Side-chain changes in a minibinder against a GNAT family N-acetyltransferase

The surface covered by the binder, on a GNAT family N-acetyltransferase from Phyllobacteriaceae, consisted of strands bearing aromatic and aliphatic side chains, bordered by a short helical stretch and loops rich in acidic residues.

Target sequence: MAHEVVPLTREHLLEWYGEDGKGPTVRGIAGLVDGKLAAVAGFWFSGGTVIAFCSLKDEARPYRHAIHRTALSLLNDAKARHKRIIAMRDKDEKTSEKWLSRLGFKPDDGDVWIWQTSD

Starting binder, 72 residues: QSKRIEELIAIYREIVEEAYRQRRRNGKSGKFSPQESQKLLQKALLRAASKGMTITPIDVAELMEEAKKMLD

The binder's second helix lay across target residues Y17, E19, W44 and M88, while the following loop and third helix reached target I51, I86 and V112. A script chose the changes, and each variant was made from and compared with the current lead, the best design up to that point. All structures were computer models, and the effects on binding were predictions drawn from them, not measurements.

The first variant, Y20->R, changed a tyrosine in the binder's first helix that had no lasting contact with the target. It ranked about level with the starting design. The arginine found no steady partner either, probably because this position lay outside the interface, and the change was not kept.

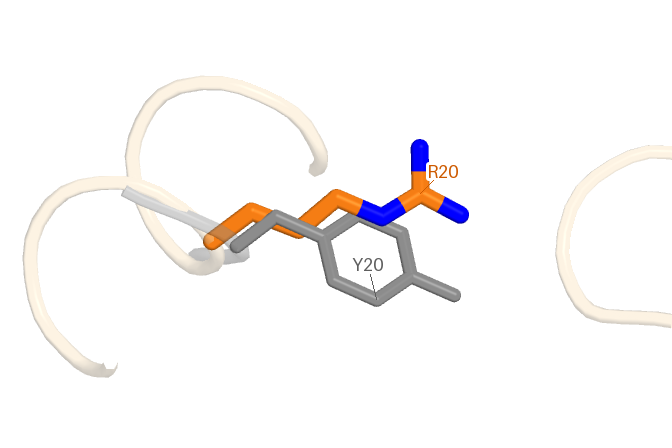
Y20->R, with the old side chain in gray and the new in orange; target residues, blue in close-ups, are too distant to appear here. Here and below, any dashes link polar atoms that lie close in one sampled model; the text follows the consensus of the predictions, so the two can differ.

Q35->D/K43->L altered the second helix, where Q35 grazed target D58 and R61, and K43 rested against target Y17 and E19 while hydrogen bonding to the Y17 backbone. The pair was predicted to impair binding. D35 formed a salt bridge with R61 but sat near the like charges of target D58 and D90. L43 kept the lysine's packing without its hydrogen bond, and binder L46 and R47 no longer leaned on E19. Either change could have been responsible.

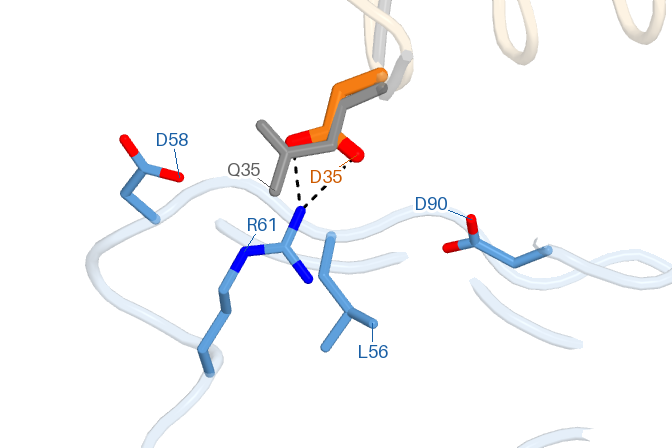
Q35->D beside target L56, D58, R61 and D90.

R47->Q replaced a second-helix arginine that lay against target E19 and formed a salt bridge with it. This variant ranked worse. The glutamine only brushed E19, and binder K43 also lost its packing there. A shorter, neutral side chain was apparently a poor substitute for a positive charge beside this acidic loop.

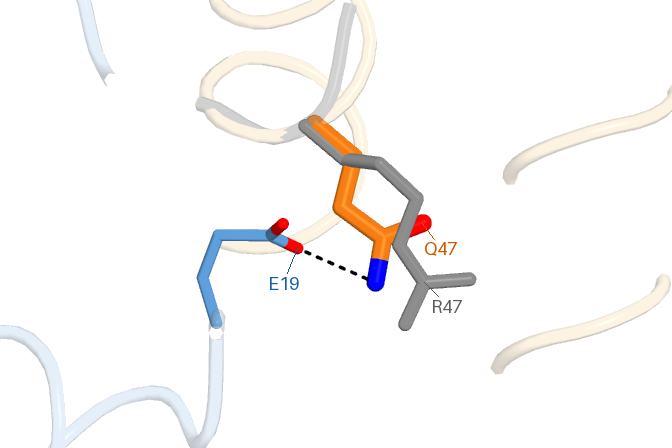
R47->Q with target E19.

K43->R exchanged the lysine that touched target Y17 and E19 for another basic residue. Predicted binding was essentially unchanged. The arginine reproduced both the packing and the hydrogen bond to the Y17 backbone, which may explain why it was tolerated, although binder Q38, K39 and Q42 lost hydrogen bonds nearby. The starting design remained the current lead.

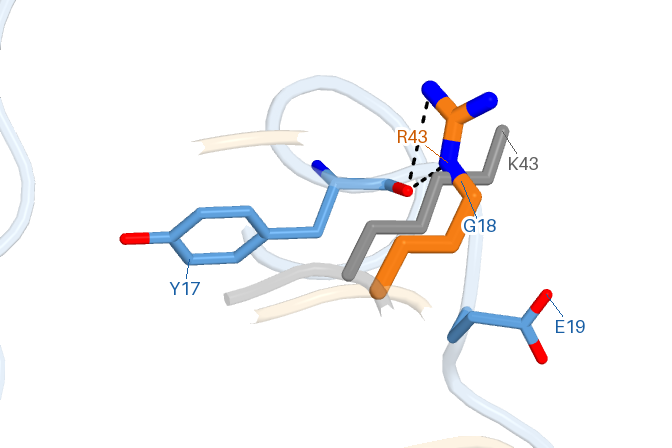
K43->R next to target Y17, G18 and E19.

L45->I/L46->V changed neighboring leucines in the middle of the second helix. L45 had rested on target W44 and M88, and L46 on target Y17, E19 and G21. The variant ranked far worse, and it could not be placed reliably on the target. Isoleucine and valine branch close to the backbone and favor helices less than leucine does, so both fit and helix stability may have suffered. The effects of the two changes were not separated.

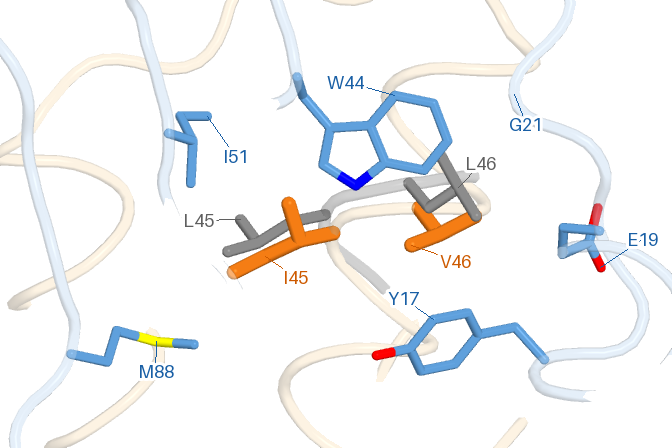
L45->I/L46->V among target Y17, E19, G21, W44, I51 and M88.

In Q38->I/K68->W, the second-helix glutamine had hydrogen bonded to the backbone of target M88, and the third-helix lysine had formed a salt bridge with target D111 while lying near target K91. Together the changes were predicted to impair binding. I38 merely skimmed target R89 and D90, whereas W68 lay against K91 and hydrogen bonded to D111. The new packing probably did not repay the polar contacts lost at these positions and elsewhere.

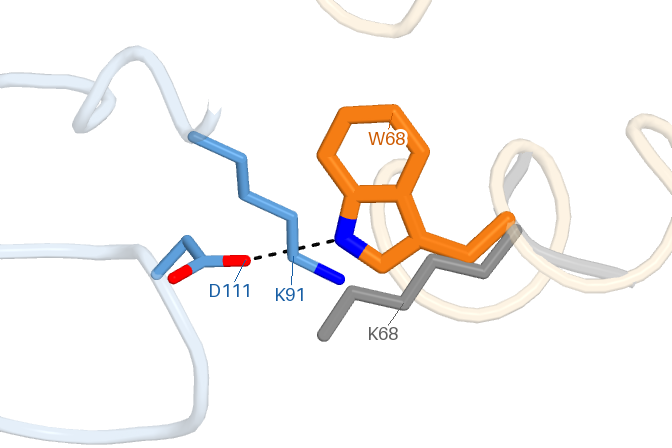
K68->W with target K91 and D111.

V60->Y put a large aromatic residue on the third helix, where valine had nestled among target I86, M88 and V112. It ranked worse than the current lead. The model gave no dependable binding position from which to read contacts, but tyrosine may have been too bulky for this nonpolar patch.

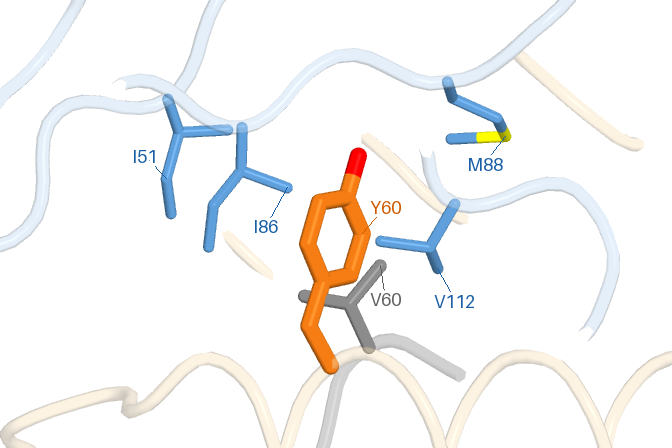
V60->Y near target I51, I86, M88 and V112.

L45->D substituted an acid for the leucine lying on target W44 and M88. The change was predicted to impair binding severely, and the arrangement of the complex became uncertain. A likely cause was the cost of burying a charged carboxylate against hydrophobic side chains, added to the loss of the leucine's packing.

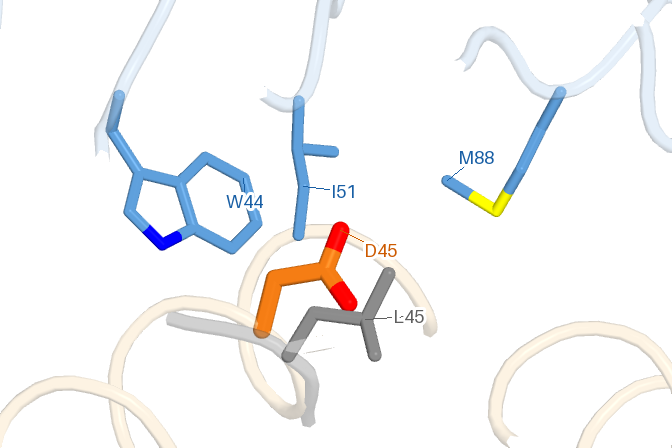
L45->D, overlaid on the earlier design's pose, with target W44, I51 and M88.

S50->N/I58->K changed a serine near the end of the second helix, in light contact with target G21 and K22, and a third-helix isoleucine with no regular target partner. The variant ranked better and became the current lead, with both changes carried forward. N50 settled against G21 and hydrogen bonded to the backbone of target K22 and G23, while K58 only grazed target D109. The longer amide plausibly suited the accessible backbone of this glycine-rich loop, although neither change was tested alone.

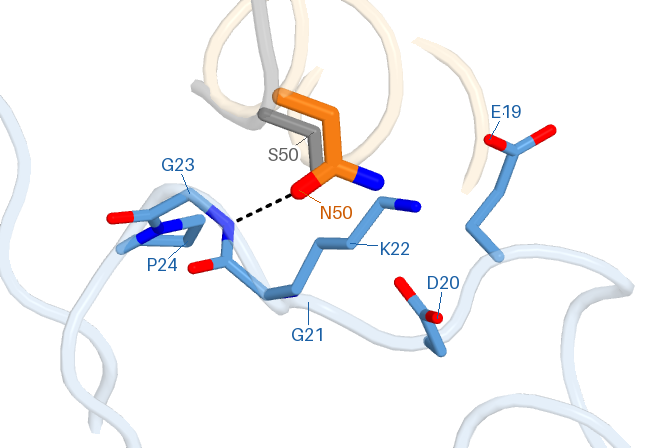
S50->N along the target loop from E19 to P24.

A49->L enlarged a second-helix alanine that touched target P24 in the current lead. This was predicted to improve binding greatly, and the change was kept. The leucine reached both P24 and target W44. Binder L45 also gained packing against target I51, and binder L46 against P24, although the backbone of binder M53 lost its hydrogen bond to target S46. Leucine probably filled hydrophobic space beside the proline and tryptophan rings that a methyl group had left empty.

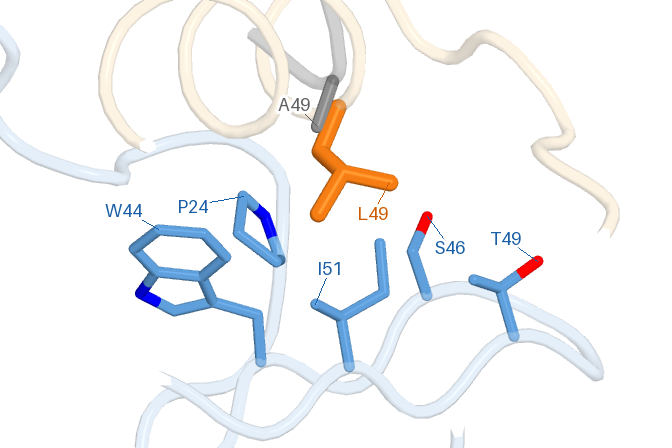
A49->L with target P24, W44, S46, T49 and I51.

V60->F, made on this new lead, returned to the valine contacting target I86, M88 and V112. The result ranked worse. Phenylalanine touched the same residues, but binder L45 lost its packing on M88 while binder Q38 came to rest there. Since tyrosine had also fared worse, the size of the ring was a likelier problem than the tyrosine hydroxyl alone.

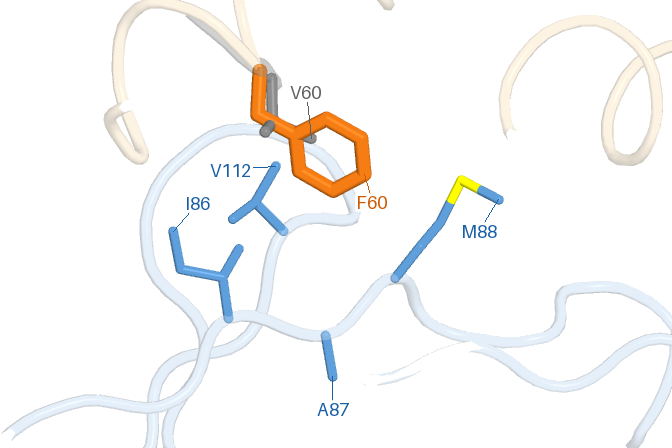
V60->F against target I86, A87, M88 and V112.

Q42->E placed a charge on the second helix where glutamine lay against target Y17 and hydrogen bonded to both Y17 and the backbone of target C54. It was predicted to impair binding. The glutamate kept those interactions and added packing on target F53, while binder K43 lost its packing on target E19, so the contacts offered no clear explanation. Stripping water from a charged group may have cost more than it did for the neutral amide.

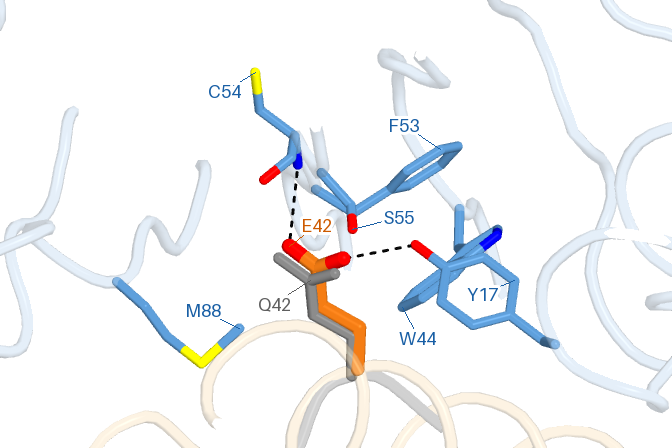
Q42->E among target Y17, W44, F53, C54, S55 and M88.

Q38->R/T54->V changed residues with only glancing contacts in the current lead: Q38 with target M88, R89 and D90, and the loop residue T54 with target T49. The ranking hardly moved, and neither change was kept. R38 lay against D90 in a salt bridge, and V54 stayed at the margin of T49. Binder L45 lost its packing on target I51, possibly offsetting the new charge pair.

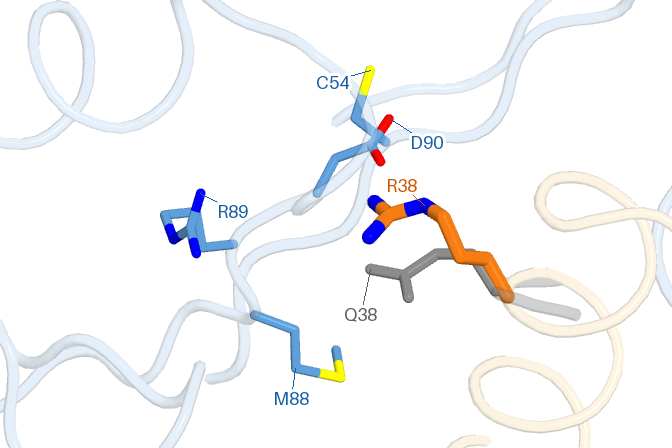
Q38->R with target C54, M88, R89 and D90.

Q35->K/K68->E added a positive charge where Q35 brushed target L56 and R61, and reversed the charge of K68, which sat near target K91. Binding was predicted to stay much the same. K35 formed a salt bridge with target D58, and E68 with K91, but they also approached the like charges of target R61 and D111, respectively. Attraction and repulsion may have canceled on these patches of mixed charge.

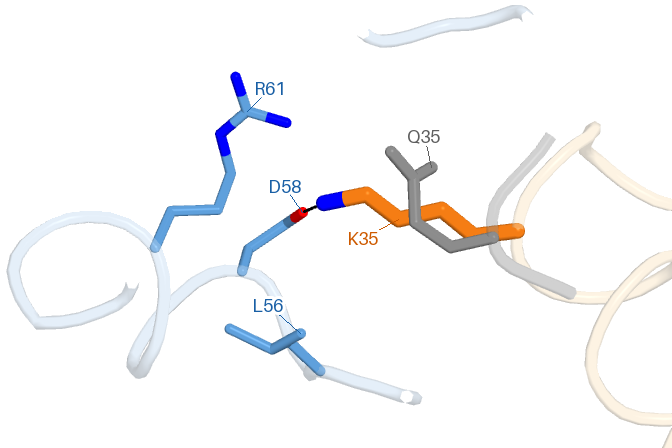
Q35->K beside target L56, D58 and R61.

Q35->K was then made alone, again replacing the glutamine at the fringe of target L56 and R61. It ranked on a par with the current lead. The salt bridge to target D58 reappeared, this time without the close approach to R61, while binder L46 lost its packing on target P24. A charge pair at the edge of the interface, where water competes for both partners, was probably worth little.

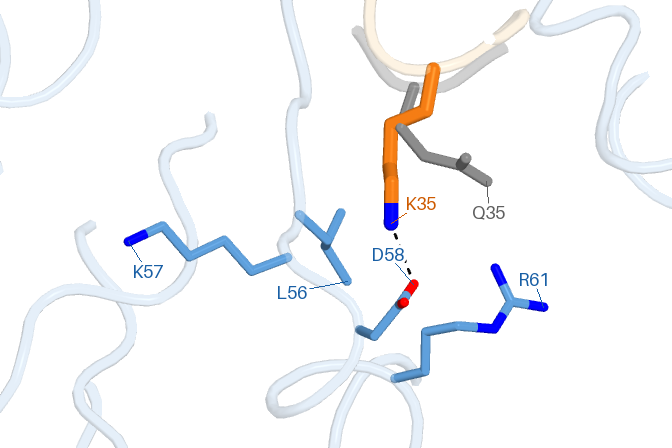
Q35->K with target L56, K57, D58 and R61.

Q38->R was also made singly, at the glutamine that skimmed target M88, R89 and D90. It made no appreciable difference to predicted binding. The arginine formed salt bridges with target D90 and D92 but came near the positive target R61, and binder L45 again lost its packing on target I51. These gains and losses may have balanced.

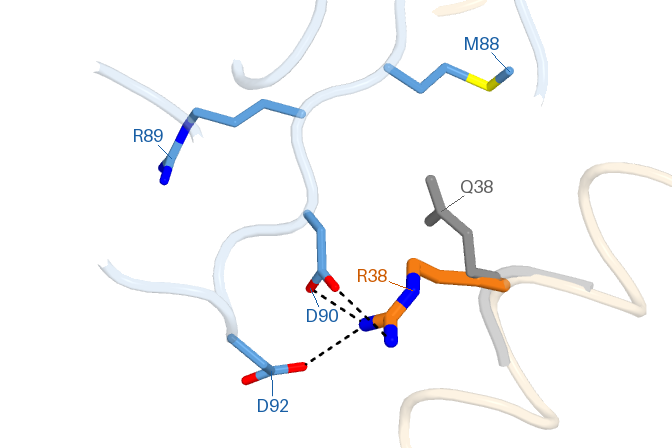
Q38->R near target M88, R89, D90 and D92.

Q38->R/K68->E combined the replacement of that loosely engaged glutamine with charge reversal of the lysine near target K91. The combination ranked about the same as the current lead, which stayed in place. R38 paired with target D90 and E68 with K91, but E68 also lay near the acidic target D111, and binder L45 once more slipped from target I51. The added salt bridges seemed to bring no net benefit.

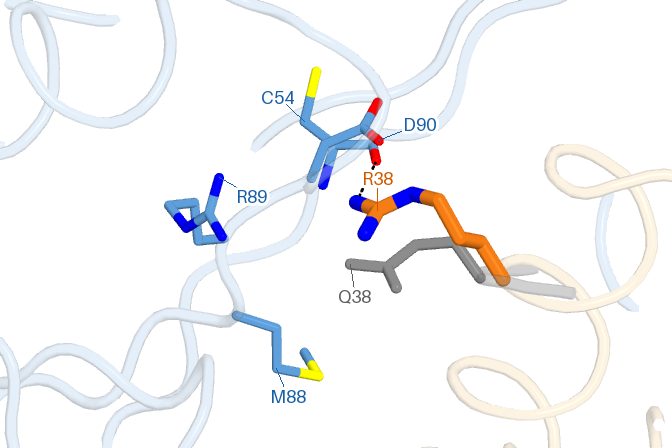
Q38->R alongside target C54, M88, R89 and D90.

Q42->L removed the amide that hydrogen bonded to target Y17 and the C54 backbone. The variant ranked worse. Leucine made broader nonpolar contact, with target Y17, W44, F53 and M88, but its side chain could form no hydrogen bonds. Taken with the glutamate result, this suggested that the site preferred a polar but uncharged residue.

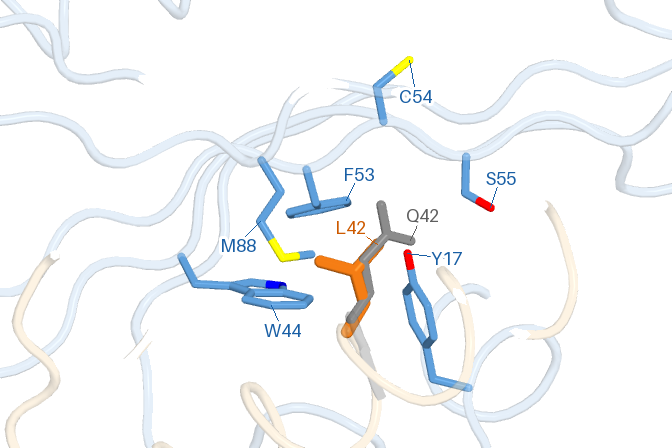
Q42->L surrounded by target Y17, W44, F53, C54, S55 and M88.

The best design overall carried A49->L/S50->N/I58->K. It ranked far better than the starting design, and its interface was predicted with confidence.

Final binder sequence: QSKRIEELIAIYREIVEEAYRQRRRNGKSGKFSPQESQKLLQKALLRALNKGMTITPKDVAELMEEAKKMLD

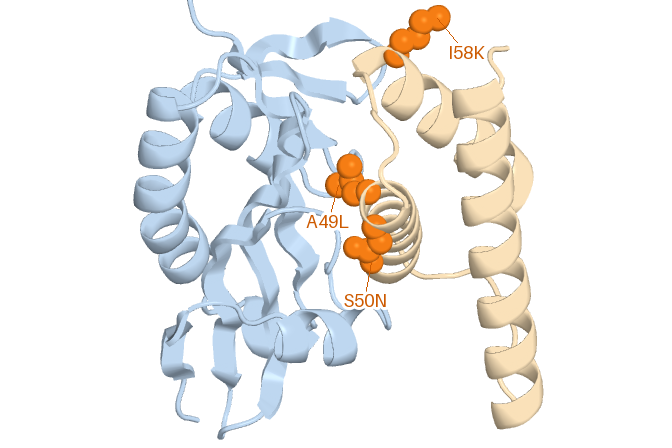
The whole final complex, with the target in pale blue, the binder in pale orange and the side chains changed by A49->L/S50->N/I58->K as orange spheres.

The predictions favored a hydrophobic center built from binder leucines at 45, 46 and 49, which together covered target Y17, P24, W44, I51 and M88. Leucine at 49 gave the clearest gain from a single change. At binder position 60, compact valine suited the patch formed by target I86, M88 and V112.

Around that center, the models favored particular polar partners on the binder: neutral glutamine at 42 for target Y17 and the C54 backbone, lysine or arginine at 43 for the Y17 backbone, and arginine at 47 for target E19. Asparagine at 50 engaged the backbone of target K22 and G23, though its benefit was seen only together with lysine at 58. New salt bridges from binder positions 35, 38 and 68 brought no predicted gain. The changes to avoid, on these predictions, were an acid at 45, the paired switch to beta-branched residues at 45 and 46, aromatic rings at 60, an acidic or purely nonpolar side chain at 42, and loss of the positive charge at 47.